Interviewer: A lone tryptophan sits among the helices of this binding site. The target is YmcA from Alicyclobacillus.

Target sequence: MTDGTALHTPLPQAEAGCAHCDPCNQALYKADQIARRIGTSDVAQRYWQAREKMERHEEAQALFETLKLKTNQKLILQERLGADHPKVMLVQVEISEIEEKLYQIPVAMQYKEAQDELNDLMQSVVQVLLSRLGDHLPVEPGPRQGCGQGHGGQGCSCGRS

Starting minibinder, 93 residues: SFRDFEFAVILVVIGDGDGPRIRVYQMRGSRDAVRRFIRRVEREVRRERRRESDGRVVVLPFSFSPEALLRLGAESFARLLRRFFRELARVLQ

Modelled complex:
């Protein structure tokens, strides 16, 4: 609950005159403050620490680089041949095997967990923004969510569905 | 998943006779997958628009890599949020 901040002088300019009373400018100022807090958060710090360890782990790095190449290969093949083509399915199997190997490496799992925390933080920020927007106008999810090309070998083919 | 990740948040702002409403699409994936997803939503919206004769429909795609934003610092993240608010305000006017 307590921010640990004793003062909040957020606008060091002259407060008299309220030159920054434009609602759009105030929103942009608050956006800057939110971004600063995220960049210095514990979640961001843990992400950089985990990424540093991941970068130094030769086996995990080699698997990660291979995973990137196979994921790109799958996207290309899927676009040209269709998701049901045997070549696409074969690359998907290779992707899954690489992911299982990464799952067995503690440094890679730590990196994945930190990445998930960062993703959750960013998702929460988006949800807060959409919730505030929803107080003023209808906001609804679209019929196609989170599925598709980014699956990167998860077997989802929303791109063609 | 152990892949590079980018976020896409796509706001489809629909202006019809009842006032504005927003349809939100969200996705995480590789940069290429995110770009393909955005293009697919844009095509879907265009197709939907042709069936409905009325309508101002604006697609506001925002995509970003949390890692790239962190690497470039808080200023880059602030620029993304400023763009988000500015575009949304412009369309809702």
């Amino acid at each position: 609950m307590t921010d640990g901040t004793a003062l909040h002088t957020p606008l060091p300019q002259a407060e008299a005159g309220c030159a920054h009373c434009d609602p759009c400018n105030q929103a942009l100022y608050k956006a800057d403050q939110i971004a600063r807090r995220i960049g210095t958060s514990d979640v961001a710090q843990r992400y950089w620490q985990a990424r540093e360890k991941m970068e130094r782990h030769e086996e995990a790095q080699a698997l990660f680089e291979t995973l990137k190449l196979k994921t790109n290969q799958k996207l290309i093949l899927q676009e040209r041949l269709g998701a049901d083509h045997p070549k696409v399915m074969l690359v998907q199997v290779e992707i899954s095997e690489i992911e299982e190997k990464l799952y067995q490496i503690p440094v890679a799992m730590q990196y994945k967990e930190a990445q998930d925390e960062l993703n959750d933080l960013m998702q929460s920020v988006v949800q807060v923004l959409l919730s505030r927007l929803g107080d003023h106008l209808p906001v609804e999810p679209g019929p196609r969510q989170g599925c598709g090309q980014g699956h990167g070998g998860q077997g989802c083919s929303c791109g063609r569905s | 998943s152990f892949r590079d990740f980018e976020f896409a948040v796509i706001l489809v702002v629909i202006g019809d006779g009842d006032g504005p409403r927003i349809r939100v699409y969200q996705m995480r994936g590789s940069r290429d997958a995110v770009r393909r997803f955005i293009r697919r939503v844009e095509r879907e919206v265009r197709r939907e628009r042709r069936r409905e004769s009325d309508g101002r429909v604006v697609v506001l795609p925002f995509s970003f890599s949390p890692e790239a934003l962190l690497r470039l610092g808080a200023e880059s993240f602030a620029r993304l949020l400023r763009r988000f608010f500015r575009e949304l305000a412009r369309v809702l006017q």

How do they fit together?

Designer: The structures and outcomes here are all computed predictions, untested by experiment. Binder Phe2 nestles among target Leu102, Tyr103 and Met109, and binder Glu67 and Leu70 meet that tryptophan, Trp48. The binder's second strand pairs with the target backbone from Pro138 to Gly142.

Interviewer: Call the best design so far the baseline. What does R3L do, in the binder's opening loop?

Designer: Predicted binding is stronger, and this mutant becomes the baseline. Arginine makes a salt bridge to target Glu99 and a hydrogen bond to Thr71. Leucine instead lies against target Phe64, Leu67, Lys68 and Thr71, suggesting that covering their nonpolar surfaces is worth more than those polar links.

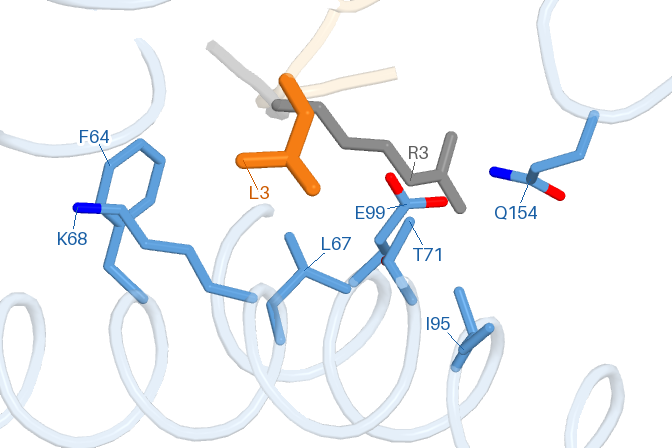
R3L, with the old side chain gray, the new one orange, and target residues including Phe64, Leu67, Thr71 and Glu99 blue. Here and below, any dashes link polar atoms that lie close in one sampled model; only those that persist from model to model count as bonds in the text.

Interviewer: And F85L, in the third helix?

Designer: It ranks about level, so the baseline stands. Phenylalanine rests against target Ala27, while leucine only grazes it. That contact seems to matter little.

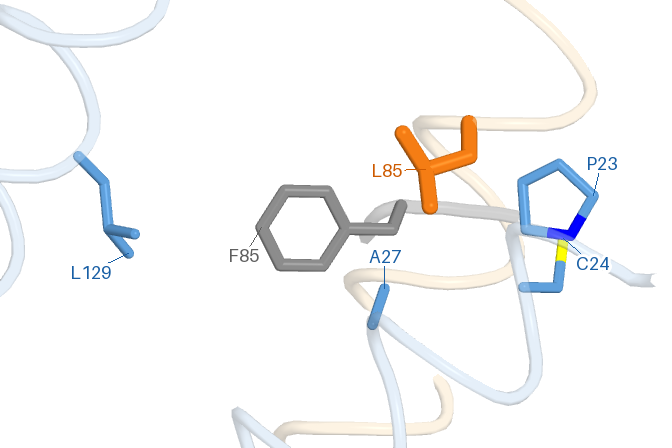
F85L beside target Ala27 and Leu129.

Interviewer: What about M27L, on the second strand?

Designer: Predicted binding hardly moves. Methionine has no consistent partner in the baseline, and leucine merely brushes target Gln149 and His151. Methionine stays.

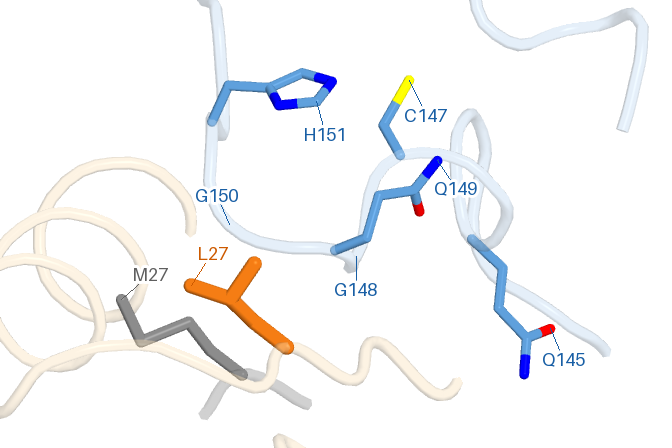
M27L with target Gln149, Gly150 and His151.

Interviewer: How does A33S fare, in the first helix?

Designer: Its rank is much the same, and it is set aside. Alanine makes no lasting contact, and serine just reaches target Leu75, whose side chain offers a hydroxyl nothing to bond with.

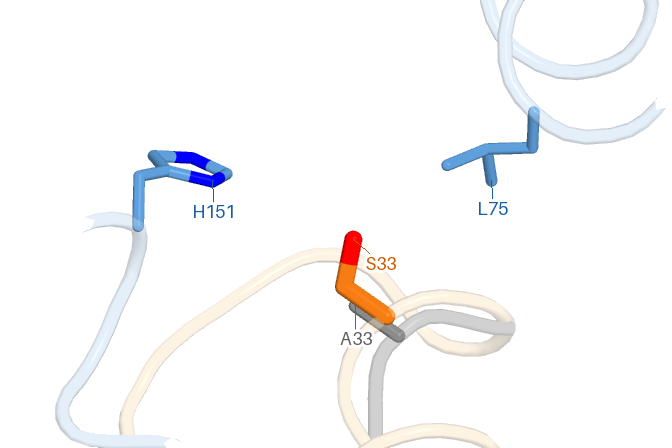
A33S near target Leu75 and His151.

Interviewer: Back on the second strand, what of M27W?

Designer: Predicted binding is essentially unchanged, so methionine remains. Unlike it, tryptophan lies along target Gln145, Gly146, Cys147 and Gly150. This glycine-rich tail is probably flexible, which could make contact with it worth little.

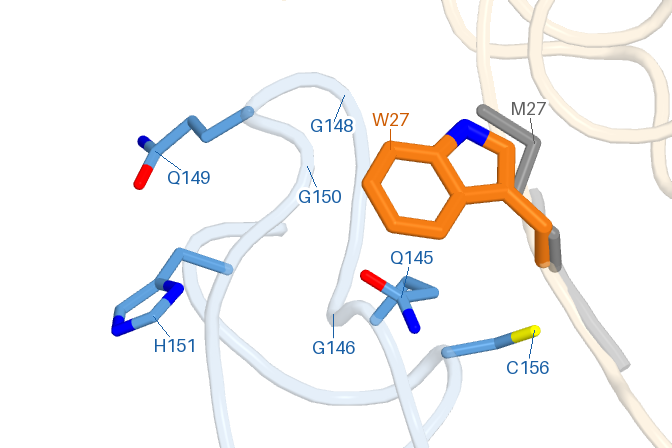
M27W alongside target Gln145, Gly146 and Gly150.

Interviewer: And V9Y, on the first strand?

Designer: It ranks lower and is dropped. Both side chains contact target Val126, but with tyrosine present, binder Phe7 loses Val126 and binder Arg28 loses target Asp116, although binder Arg23 gains target Glu140. The larger ring may crowd a spot that valine fits.

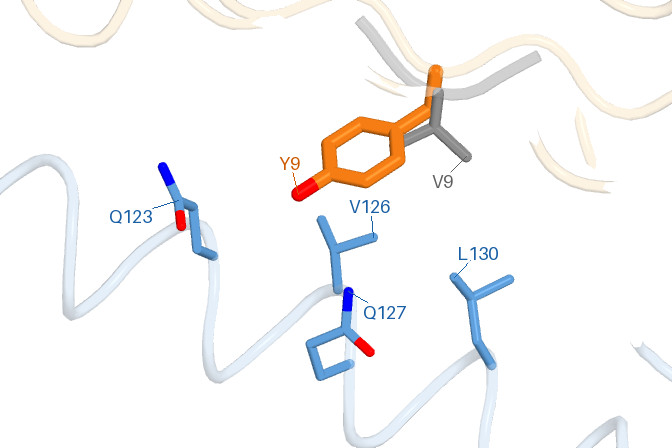
V9Y with target Gln123, Val126 and Leu130.

Interviewer: What happens with R28E, on the second strand?

Designer: Predicted binding is weaker, so arginine is kept. It contacts target Asn119 and forms a salt bridge with Asp116. Glutamate trades these for a hydrogen bond to target Gln123, and binder Leu69 loses target Met122. A negative charge plausibly sits poorly near the target's Asp116 and Asp120.

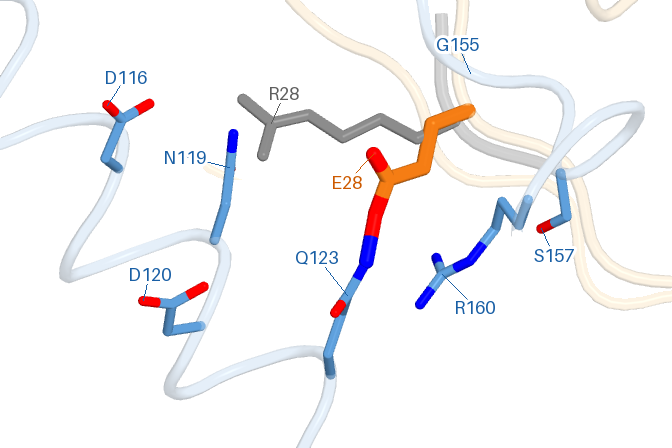
R28E among target Asp116, Asn119, Asp120 and Gln123.

Interviewer: And F5N, in the opening loop?

Designer: The rank holds steady, as does the baseline. Phenylalanine leans on target Gln115, whereas asparagine skims Gln115 and Asn119. The ring appears dispensable.

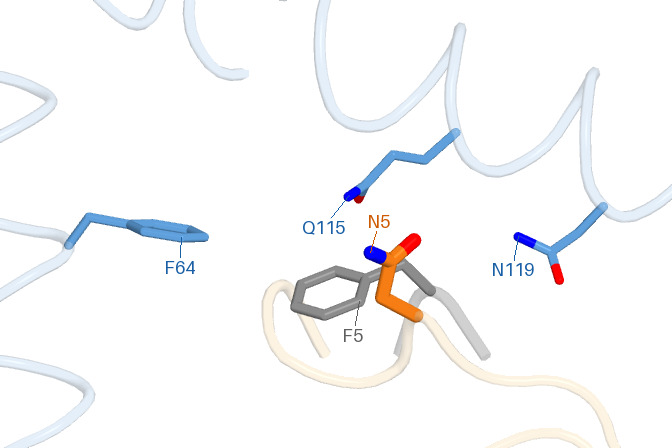
F5N near target Phe64, Gln115 and Asn119.

Interviewer: What does F77M do, in the third helix?

Designer: Predicted binding is comparable, and phenylalanine stays. Its ring contacts target Ile34, Ala35, Ile38 and Met122, while methionine only brushes Ala31. The contacts don't explain why that loss is tolerated.

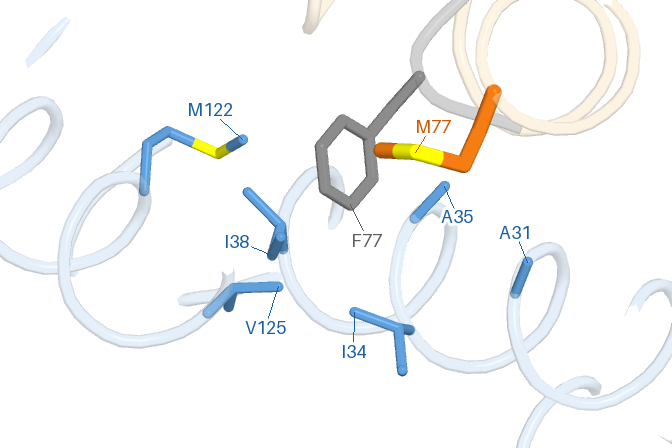
F77M with target Ala31, Ala35, Ile38 and Met122.

Interviewer: How about R40E, in the first helix?

Designer: It ties with the baseline, roughly, and isn't adopted. Arginine scarcely reaches target Gln145. Glutamate forms a salt bridge with target Arg144, as does binder Glu44, while binder Glu67 loses its close contact with target Arg51. Charge pairs on a presumably exposed tail may add little.

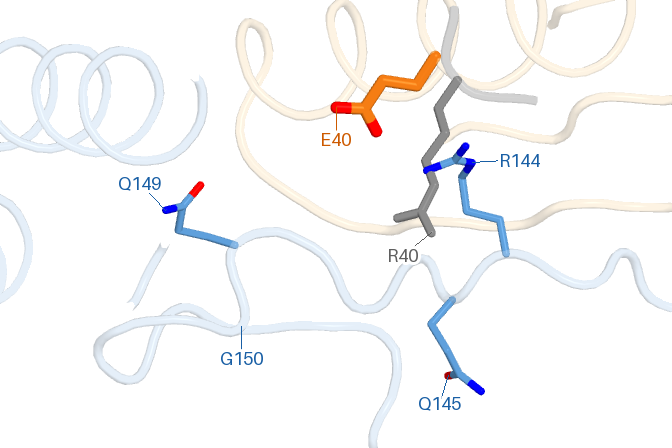
R40E beside target Arg144 and Gln145.

Interviewer: And F77Y, back in the third helix?

Designer: There is no clear change in predicted binding, so phenylalanine remains. Tyrosine retains target Ala35, Ile38 and Met122, but not Ile34. The binder shifts, its Arg82 gaining a salt bridge to target Asp32 as other contacts go. Gains and losses may cancel.

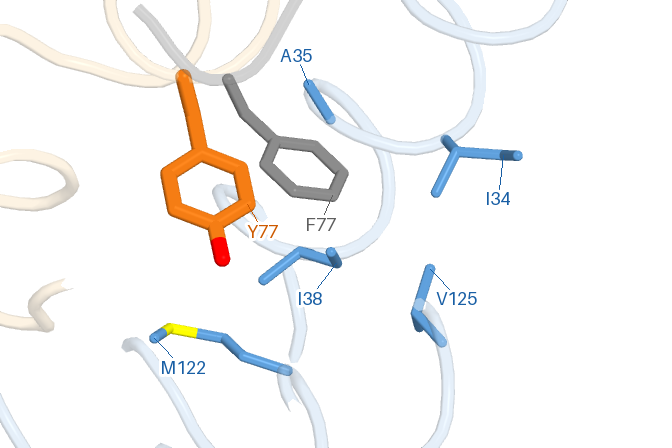
F77Y with target Ile34, Ala35, Ile38 and Met122.

Interviewer: What about F5Q, in the opening loop?

Designer: It ranks higher and joins R3L in the baseline. Glutamine gives up the ring's contact with target Gln115, only skimming it and Asn119. Elsewhere, hydrogen bonds appear from binder Asp4 to target Tyr111 and from binder Gln26 to target Gln123, while some contacts disappear. Asparagine skims the same residues without benefit, so polarity alone is an unlikely reason. Glutamine's extra length may let the loop settle differently.

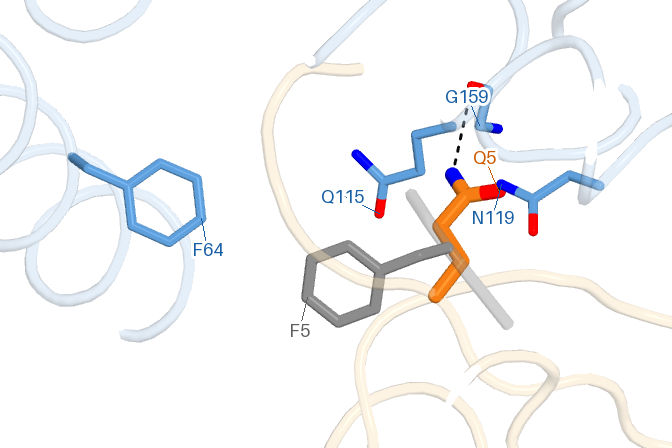
F5Q near target Phe64, Gln115 and Asn119.

Interviewer: And F2G, in the same loop?

Designer: Predicted binding is far weaker, and the substitution is rejected. Phenylalanine fills a pocket of target Phe64, Glu99, Leu102, Tyr103, Ala108, Met109 and Lys112. Glycine only grazes target Lys68, the binder moves, and its Leu3 loses target Lys68 and Thr71. The ring probably anchors the loop, and glycine's flexibility may compound its loss.

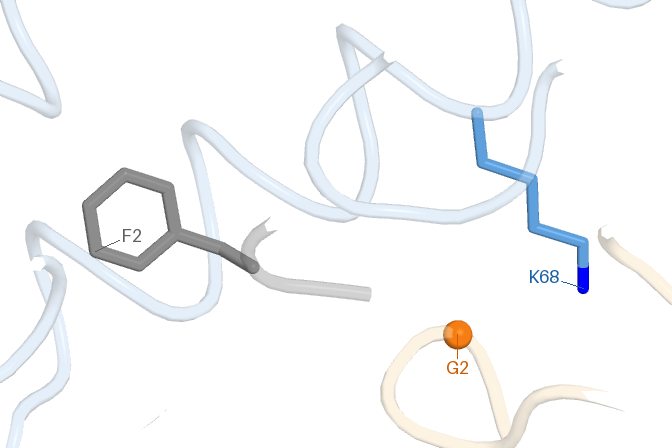
F2G near target Lys68, with the old binder overlaid on the new pose.

Interviewer: What does V24T do, on the second strand?

Designer: It ranks about the same, leaving valine in place. Both residues contact target Leu130 and make backbone hydrogen bonds with Glu140 and Gly142, and threonine adds one to Gln145. Their similar branched shapes probably suit the strand equally.

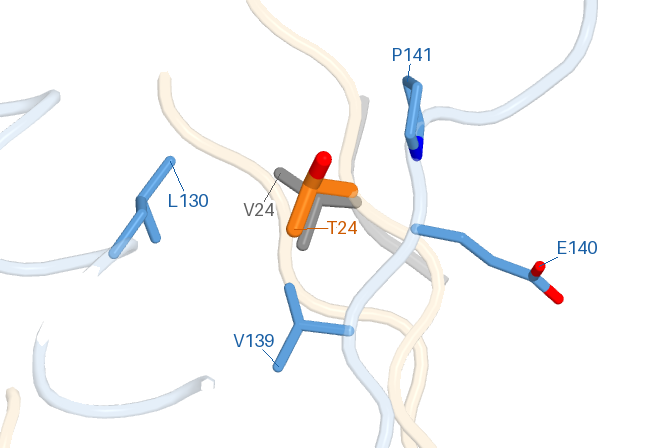
V24T beside target Leu130, Val139 and Glu140.

Interviewer: And R36Q, in the first helix?

Designer: Predicted binding stays level, so the baseline holds. Glutamine keeps arginine's contact with target Leu75 but loses the salt bridge to Glu79. Binder Arg40 takes over that bridge, perhaps compensating.

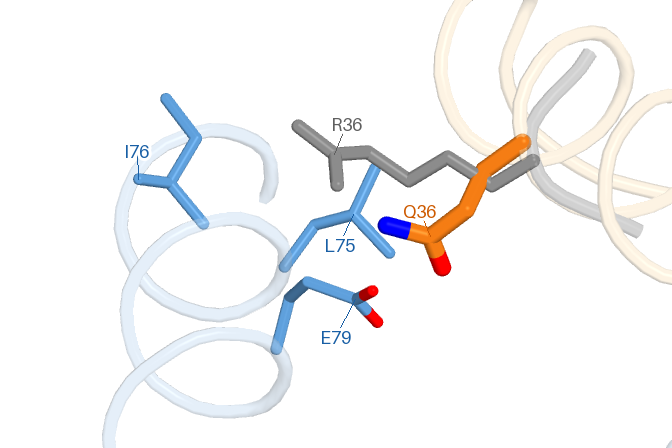
R36Q with target Leu75, Ile76 and Glu79.

Interviewer: How does E44R fare, further along that helix?

Designer: The ranking barely changes, and glutamate stays. Either residue only brushes target Pro143, so the position seems too peripheral for its charge to matter.

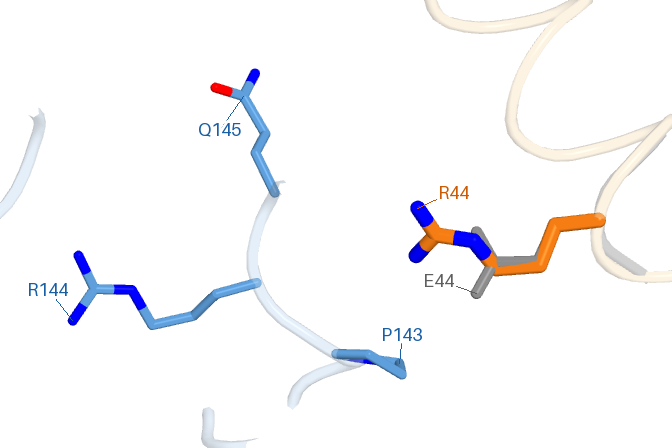
E44R near target Pro143, Arg144 and Gln145.

Interviewer: Which design is best overall?

Designer: R3L+F5Q, which ranks far higher than the start and has a confidently predicted interface.

Its sequence: SFLDQEFAVILVVIGDGDGPRIRVYQMRGSRDAVRRFIRRVEREVRRERRRESDGRVVVLPFSFSPEALLRLGAESFARLLRRFFRELARVLQ

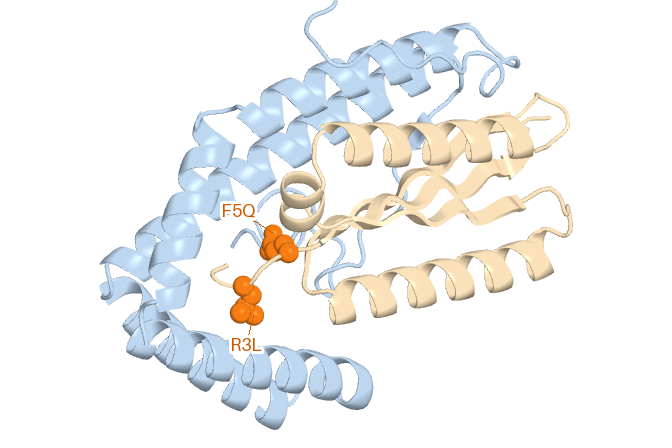
The whole final complex, with the target pale blue, the binder pale orange and the R3L+F5Q side chains as orange spheres.

Interviewer: So what does this target want from a binder?

Designer: The predictions favor a nonpolar anchor in the opening loop, with binder Phe2 in the pocket around target Tyr103 and binder Leu3 against target Phe64 and Leu67. At binder position 5, glutamine does better than phenylalanine or asparagine.

The best model also keeps binder Ile22 and Val24 paired with the target's strand, binder Glu67 and Leu70 against target Trp48, and nonpolar side chains along the third helix. Of these, positions 24, 77 and 85 tolerate conservative substitutions, while the rest are supported by modelled contacts alone.

The predictions argue against glycine at binder position 2, bulky tyrosine in place of Val9, and a negative charge in place of Arg28. Extra contacts with the target's tail bring no predicted gain.